# Shaping a minibinder against a sulfur carrier protein

The target was the sulfur carrier subunit of molybdopterin synthase from Dacini fruit flies. Its binding site ran across a largely hydrophobic strand surface, the neighboring helix and loops, and the C-terminal tail.

Target sequence: MSCVAEDNLVEVKVLFFAKAREISGLSSTTFITEQHIHVSKLLNQICQKFAVDSIRDSCVIAINECYCDNLVNLQEGDEVAIIPAISGG

Starting minibinder, 92 residues: HHQQRRQQIKEDLEEIREYINRILEKNGLEEAKEELNSIFDRVMEGGKVSLEEVEEFRKNVEEEMKKKGLENKKFAELLFLIVVISVIEFQQ

Co-folded model of the target and the binder:
């Protein structure tokens, strides 16, 4: 038991922009998640933890400053940016 | 009221401009950085930017990356999408 660890967990930095920052109350935070994860699952986890579900379907997600829409391989210290639309309404 | 909302939108745009500038600087893309800031300056002053201009920006990013041996279509696509949701949506 003590020799078995979850070696697929990493700590990433999440950046919240615009409405995501307003709703979460954070400009950035740390978040522990699976190293190999689908972007949609990662977004769901972040939205659930930081209560930003309302912008989930209207944002662009950047991982290490790259567009990602499928499975990602995260590394310790990676950046995940949550960038919602800035619609004037 | 209008001034408070307009100020908040400008602050949000500035956050996003700063993020994109950091990305462009990190990759040594100075021509793209100048074009990005020209676009955001125009929007901040109440001017209009067309989707065609944002597409031209994307193509210019791709060309500069190619000259520097940096071919990453996902990078240019990210910048295009961010500018569209920030600038084009703002103008709607």
């Amino acid at each position: 038991m003590s020799c078995v660890a979850e070696d697929n967990l990493v700590e990433v930095k999440v950046l919240f922009f615009a409405k995501a920052r307003e709703i979460s109350g954070l400009s950035s935070t740390t978040f522990i998640t699976e190293q190999h994860i689908h972007v949609s699952k990662l977004l769901n986890q972040i939205c659930q933890k930081f209560a930003v579900d309302s912008i989930r379907d209207s944002c662009v997600i950047a991982i290490n400053e790259c567009y990602c829409d499928n499975l990602v391989n995260l590394q310790e210290g990676d950046e995940v940016a949550i960038i919602p639309a800035i619609s004037g309404g | 009221h209008h001034q408070q909302r307009r100020q908040q939108i400008k602050e949000d745009l500035e956050e996003i401009r700063e993020y994109i500038n950091r990305i462009l600087e990190k990759n040594g893309l100075e021509e793209a950085k100048e074009e990005l800031n020209s676009i955001f300056d125009r929007v901040m002053e109440g001017g209009k930017v067309s989707l065609e201009e944002v597409e031209e920006f994307r193509k210019n990013v791709e060309e500069e990356m190619k000259k520097k041996g940096l071919e990453n279509k996902k990078f240019a696509e990210l910048l295009f999408l961010i500018v569209v949701i920030s600038v084009i949506e703002f103008q709607q």

All structures and outcomes here were predictions, with no measured affinities behind them.

The binder initially met the target through helices 1 and 4, covering target F17, V60, I83 and I86, with the charged R21, E22 and E65 alongside. At each step, a script made swaps in the best design so far, which we'll call the template.

## 1. E15Y and I23Y

The calculation strongly disfavored E15Y with I23Y, so neither was kept. In binder helix 1, E15 had formed a salt bridge with target R21 and a hydrogen bond to the A18 backbone, while I23 had rested against target E65. The variant could not be placed reliably, leaving no new contacts to interpret.

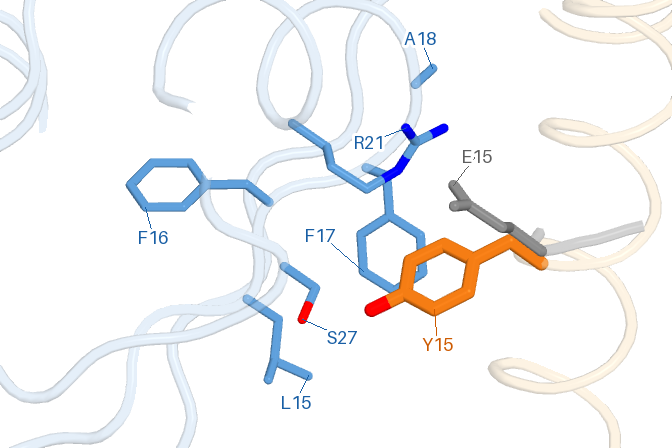
E15Y overlaid on the template's pose near target F17, A18 and R21, with the old side chain gray, the new one orange and target residues blue. The close-ups each come from a single predicted structure, whose polar contacts are dashed; the text goes by what most predictions agree on, which may be fewer bonds.

## 2. R5Q and E15Y

Paired with R5Q, E15Y ranked about level with the template, which stayed. Binder Q5 gave up hydrogen bonds to the target's tail backbone. Binder Y15 still lay against target F17 and R21, replacing the salt bridge with a hydrogen bond. Since tyrosine could fit here, I23Y became the likelier problem in step 1.

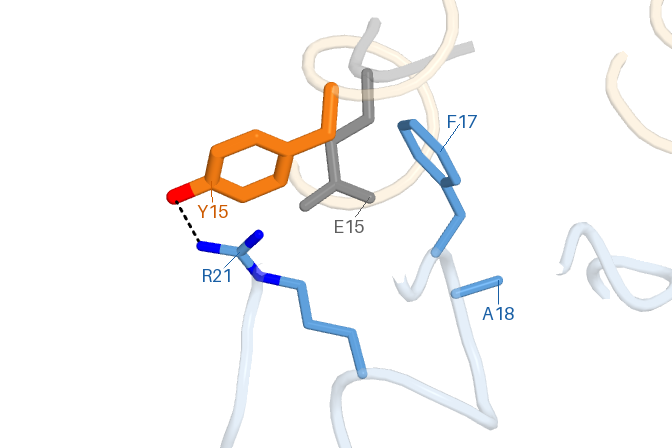
E15Y beside target F17, A18 and R21.

## 3. I23H and L78M

I23H and L78M left the modelled interaction essentially unchanged and were not retained. Binder H23 added a hydrogen bond to target E65. On helix 4, M78 kept leucine's contacts with target A62, E65 and C66 but lost Y67. Hydrogen bonds to target E22 and A18 also disappeared, so gains and losses may have cancelled.

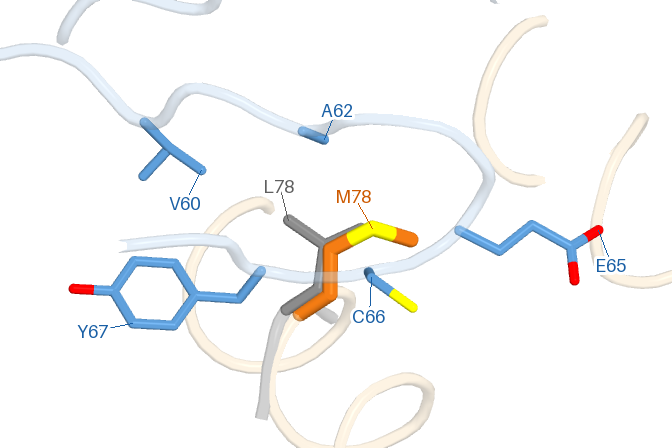
L78M among target V60, A62, E65, C66 and Y67.

## 4. K26A and I85L

The calculation was indifferent to K26A with I85L, and the template stood. Alanine removed the binder's salt bridge from position 26 to target E65. Binder L85 lost target I83 but kept V60, A85 and the backbone hydrogen bond with I86. Neither lost contact seemed essential in this setting.

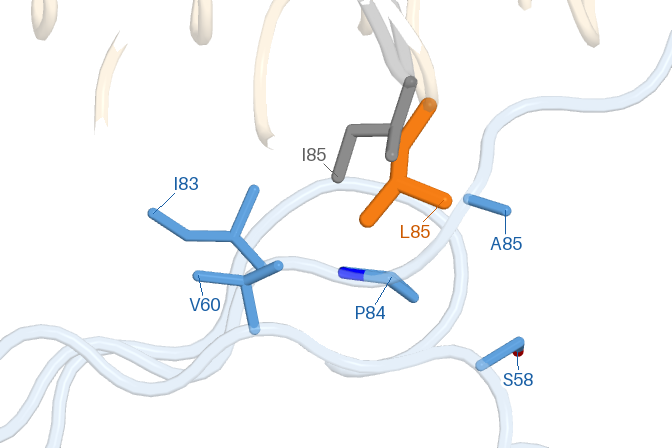
I85L near target V60, I83 and A85.

## 5. D12Y and E77R

With D12Y and E77R, the design ranked better and became the template. Binder D12 had paired with target R21, but also sat near the like-charged E22. Tyrosine hydrogen-bonded to E22 instead, while staying against target A18 and I86. Binder R77 touched target Y67 as glutamate had, and binder I9 and F90 gained contact with target G88. Relief of charge repulsion was a plausible explanation, though neither swap was tested alone.

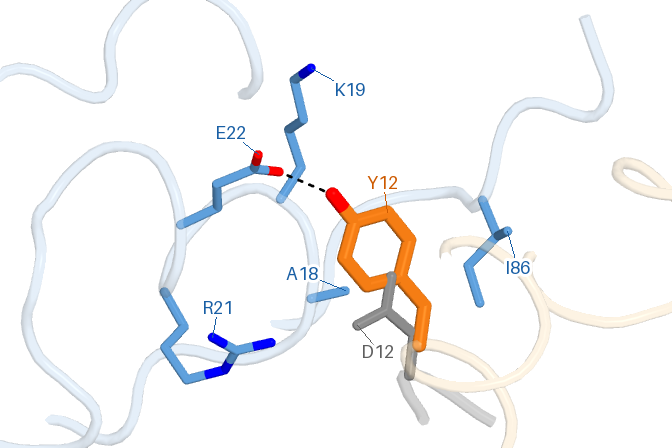
D12Y with target A18, K19, R21, E22 and I86.

## 6. E15D and R77K

E15D and R77K made no appreciable difference to the ranking and were set aside. Both preserved charge. The shorter binder D15 still reached target R21 and the A18 backbone, and binder K77 still leaned on target Y67, which probably explained the tolerance.

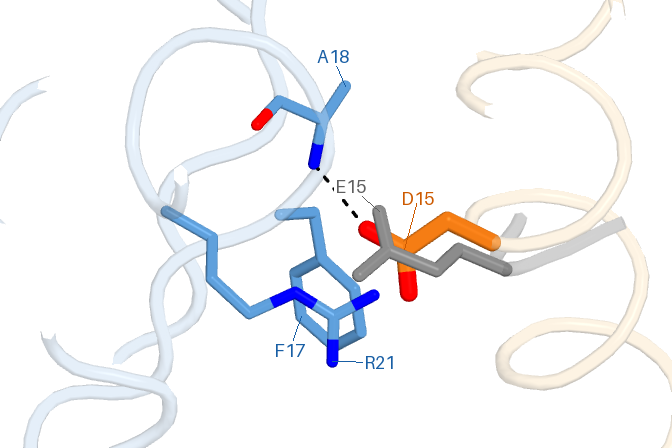
E15D alongside target F17, A18 and R21.

## 7. Y12L and E15W

Y12L with E15W was computed to be highly unfavorable and was dropped. No dependable pose emerged. Leucine could not supply binder Y12's hydrogen bond to target E22, and tryptophan put a bulky ring where binder E15 had paired with target R21. Either change could have mattered.

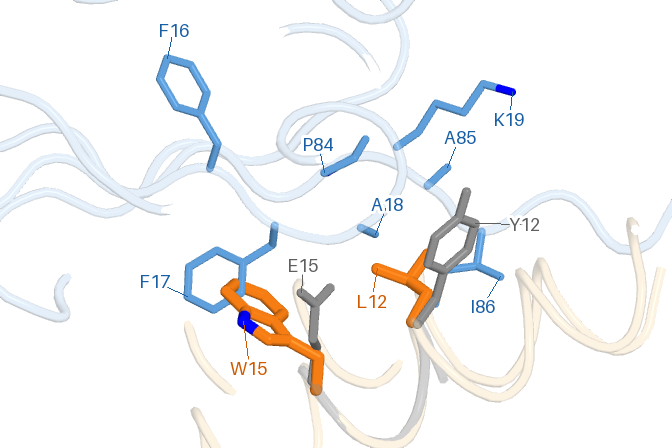
Y12L and E15W superimposed on the template's pose, near target F17, A18, K19 and I86.

## 8. I9L and I23E

After I9L and I23E, the modelled interaction got much weaker, so the template was retained. The pose shifted: binder L9 touched target I86 in place of G88, binder E23 had no stable partner, and hydrogen bonds to target E22 vanished. Binder I23 had lain against target E65, so an acid there may have been repelled.

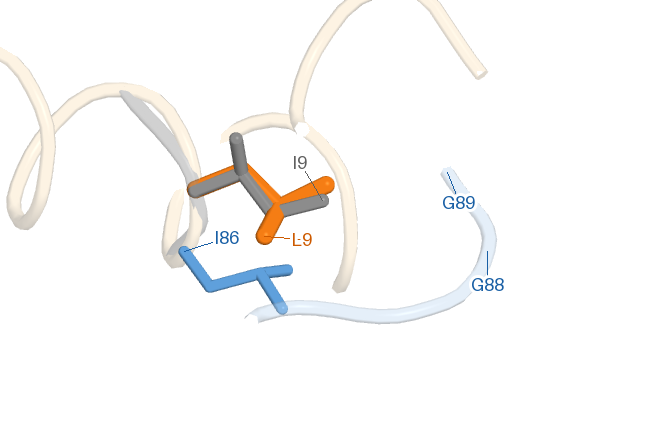
I9L near target I86, G88 and G89, with the old binder overlaid on the new pose.

## 9. F75Y and L78M

The helix 4 swaps F75Y and L78M ranked worse and were discarded. Binder F75 had only grazed target E65; tyrosine settled against it, while binder M78 lacked leucine's contacts with target E65 and Y67. Methionine had been tolerated in step 3, suggesting that the tyrosine, or the combination, fitted this loop poorly.

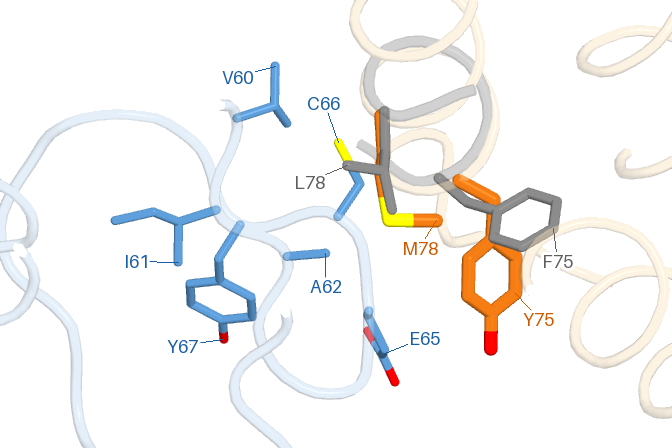
L78M and F75Y facing target A62, E65, C66 and Y67.

## 10. I16T and F75H

I16T and F75H were heavily disfavored by the calculation and went no further. Binder I16 had touched target F17, and binder F75 had skimmed target E65. Both swaps made hydrophobic positions more polar, perhaps disturbing the interface or the binder's own core, but without a trustworthy pose the cause stayed open.

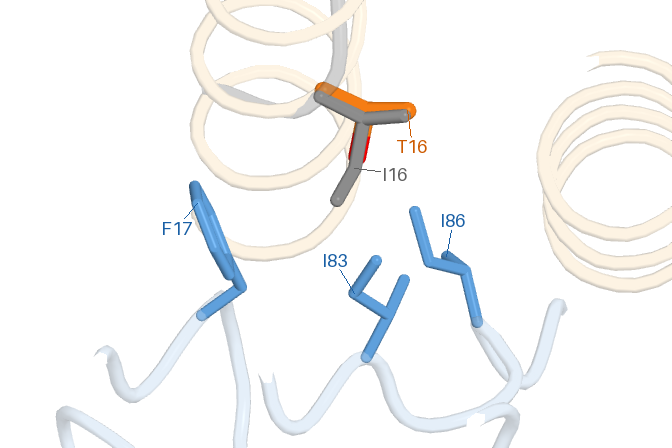
I16T placed on the template's pose beside target F17, I83 and I86.

## 11. L13I and K26A

Combining L13I with K26A gave a far worse ranking, and the template held. Binder L13 had sat against target I86, whereas isoleucine, branched closer to the backbone, scarcely reached it. The salt bridge from binder K26 to target E65 went too, as did a backbone hydrogen bond with target Y67. K26A had been tolerated in step 4, so suspicion fell on L13I, although the template had changed since then.

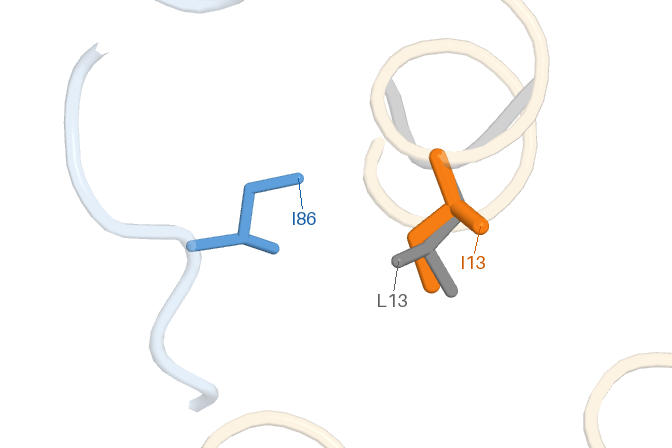
L13I next to target I86.

## 12. I9T and K26Q

I9T with K26Q was computed to be roughly neutral and was not adopted. Binder T9 met target I86 instead of G88, while binder Q26 only brushed target E65. Once again, the lysine's salt bridge appeared dispensable.

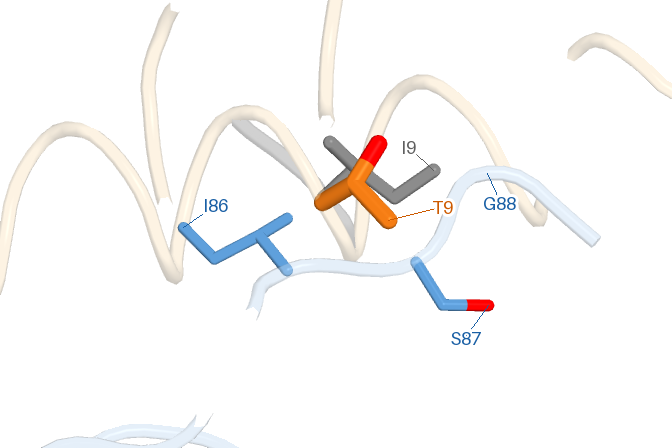
I9T by target I86, S87 and G88.

## 13. E15W and L78Y

E15W and L78Y ranked far below the template and were rejected, with no credible pose to inspect. Large rings replaced both binder E15, the partner of target R21, and binder L78, nestled among target A62, E65, C66 and Y67. Crowding was conceivable at either site. Tryptophan had also featured in step 7, but was never tested alone.

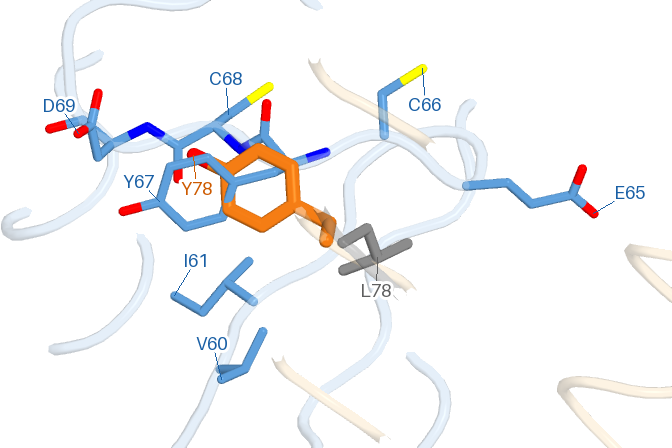
L78Y mapped onto the template's pose near target V60, E65, C66 and Y67.

## 14. I9R and N27R

With I9R and N27R, the modelled interaction got much stronger, and this design became the template. Binder N27 had lacked a steady partner; the long, positive arginine lay against target E65 and formed a salt bridge with it. Toward the other end of helix 1, binder R9 contacted target I86 and G88 and hydrogen-bonded to the S87 backbone. Binder F90 also gained a backbone hydrogen bond with target I86. Either the acidic loop or the tail could have supplied the gain.

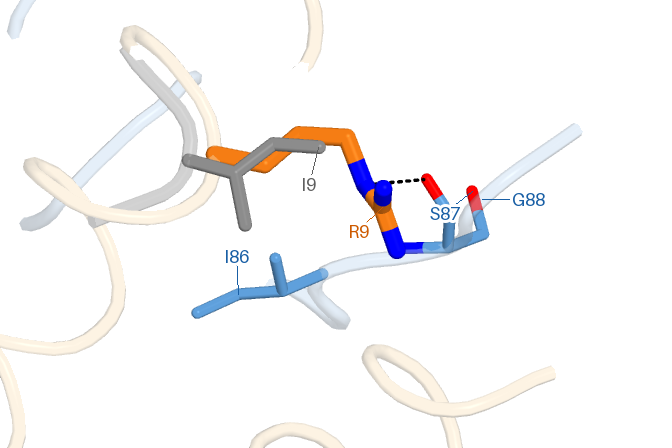
I9R with target I86, S87 and G88.

## 15. K74Q and L78I

The ranking hardly moved with K74Q and L78I, so neither was carried forward. Binder Q74 preserved the backbone hydrogen bond with target Y67, which needed no particular side-chain group. Binder I78 remained against target A62, C66 and Y67 and exchanged E65 for V60, apparently an adequate fit for a similar aliphatic residue.

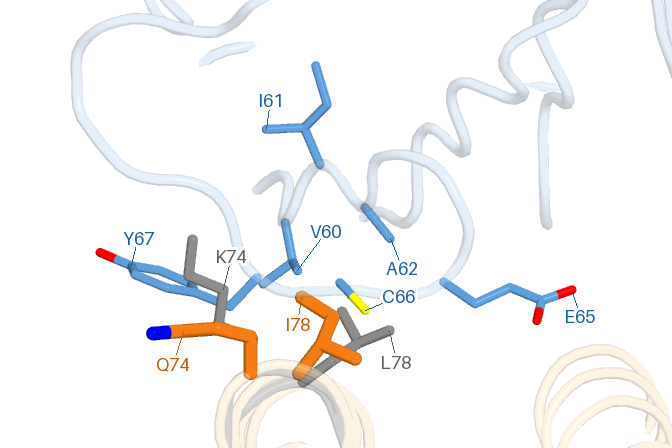
L78I and K74Q among target V60, A62, E65, C66 and Y67.

## 16. Y19Q and E89Y

The calculation disfavored Y19Q with E89Y, leaving the template in place. Binder Y19 had spanned target F17 and I83. In the variant's different pose, glutamine lost I83, lay against target F17 and R21, and hydrogen-bonded to the F16 and A18 backbone. Binder position 89 made only glancing contact before and after, so losing the aromatic cover at position 19 seemed the likelier cause.

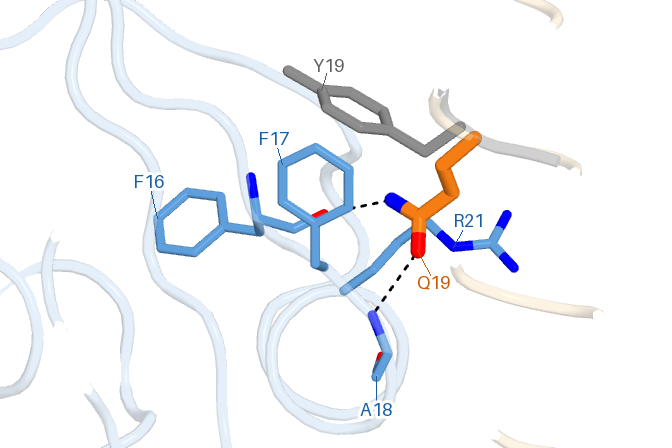
Y19Q near target F16, F17, A18 and R21, with the old binder superimposed on the new pose.

## 17. K74Y and E89R

K74Y and E89R were neither favored nor disfavored, and the template stayed. Binder Y74 kept the contact with target C66 and the backbone bond with Y67. Binder position 89 remained at the fringe of the target's tail, perhaps explaining why reversing its charge mattered little.

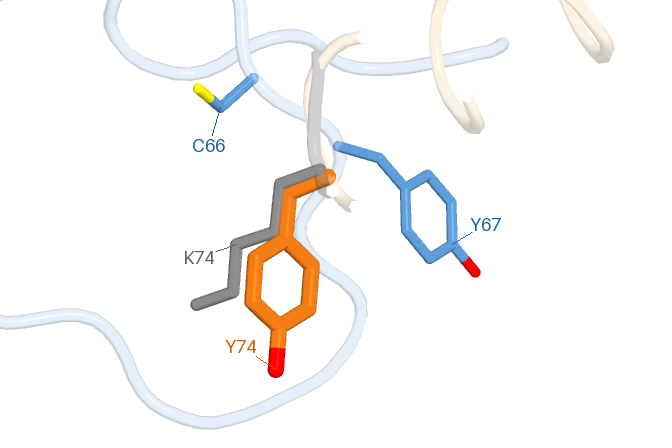
K74Y beside target C66 and Y67.

## 18. R9E and K74M

R9E with K74M ranked on a par with the template and did not replace it. Binder E9 still touched target I86 but lost G88 and the hydrogen bond to S87. Binder M74 lost target C66 while keeping the backbone bond with Y67. That R9 could be surrendered pointed toward R27 as the larger contributor in step 14, though only indirectly.

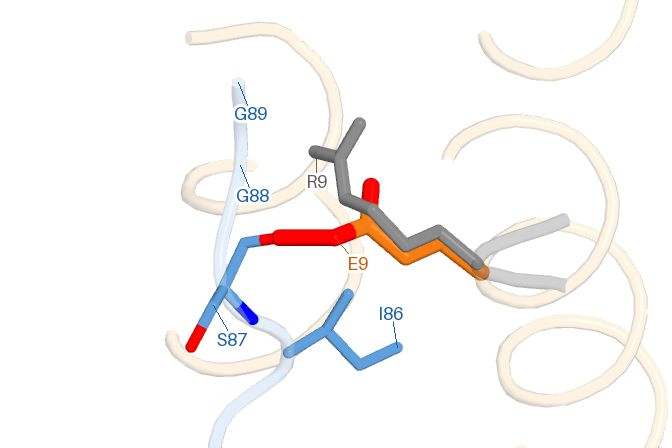
R9E along target I86, S87, G88 and G89.

## 19. K74E and I82L

The modelled interaction held steady with K74E and I82L, and neither was kept. Despite its reversed charge, binder E74 maintained the backbone bond with target Y67. Binder L82 stayed on target I83 and also reached V60, consistent with a hydrophobic patch that accepted either isomer.

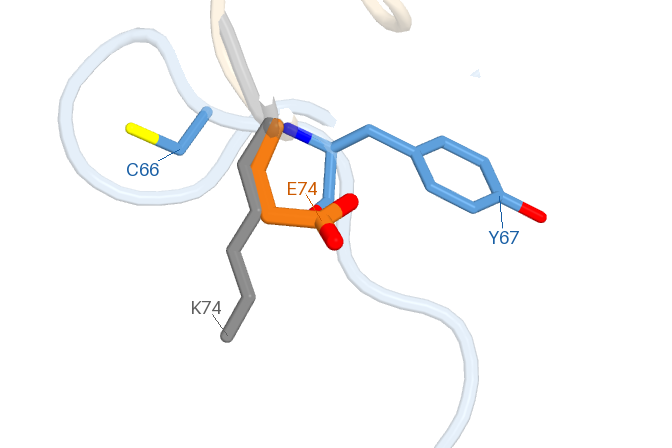
K74E next to target C66 and Y67.

## The resulting design and what the target wanted

The best design overall came from step 14. It carried I9R, D12Y, N27R and E77R, ranked far better than the start, and had a confidently predicted interface.

Final sequence: HHQQRRQQRKEYLEEIREYINRILEKRGLEEAKEELNSIFDRVMEGGKVSLEEVEEFRKNVEEEMKKKGLENKKFARLLFLIVVISVIEFQQ

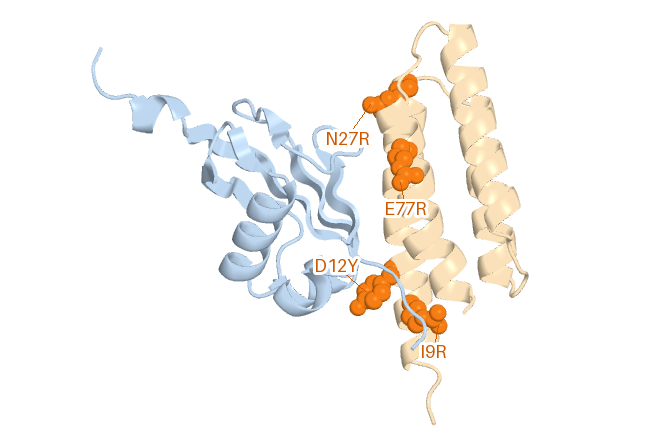
The whole final complex, with the target pale blue, the binder pale orange and side chains that differ from the start shown as orange spheres.

The predictions favored a hydrophobic center with well-matched polar edges. On binder helix 1, that meant leucine at 13 against target I86, a hydrophobic residue at 16 against target F17, and an aromatic ring at 19 across target F17 and I83. On helix 4, aliphatic residues at 78, 81, 82 and 85 covered target V60, A62, Y67 and I83, with leucine and isoleucine apparently interchangeable at 78, 82 and 85.

At the edges, the favored pattern was binder tyrosine at 12 toward target E22, an acid at 15 toward target R21 (though tyrosine was tolerated), and arginine at 27 toward target E65. Binder position 74 held target Y67 through its backbone and accepted varied side chains, while binder positions 9 and 26 also allowed some freedom.

The calculations argued against glutamate or tyrosine at binder position 23, tryptophan at 15, tyrosine at 78, isoleucine at 13, and more polar replacements at 16, 19 and 75. Because all swaps came in pairs, each of these cautions remained an inference.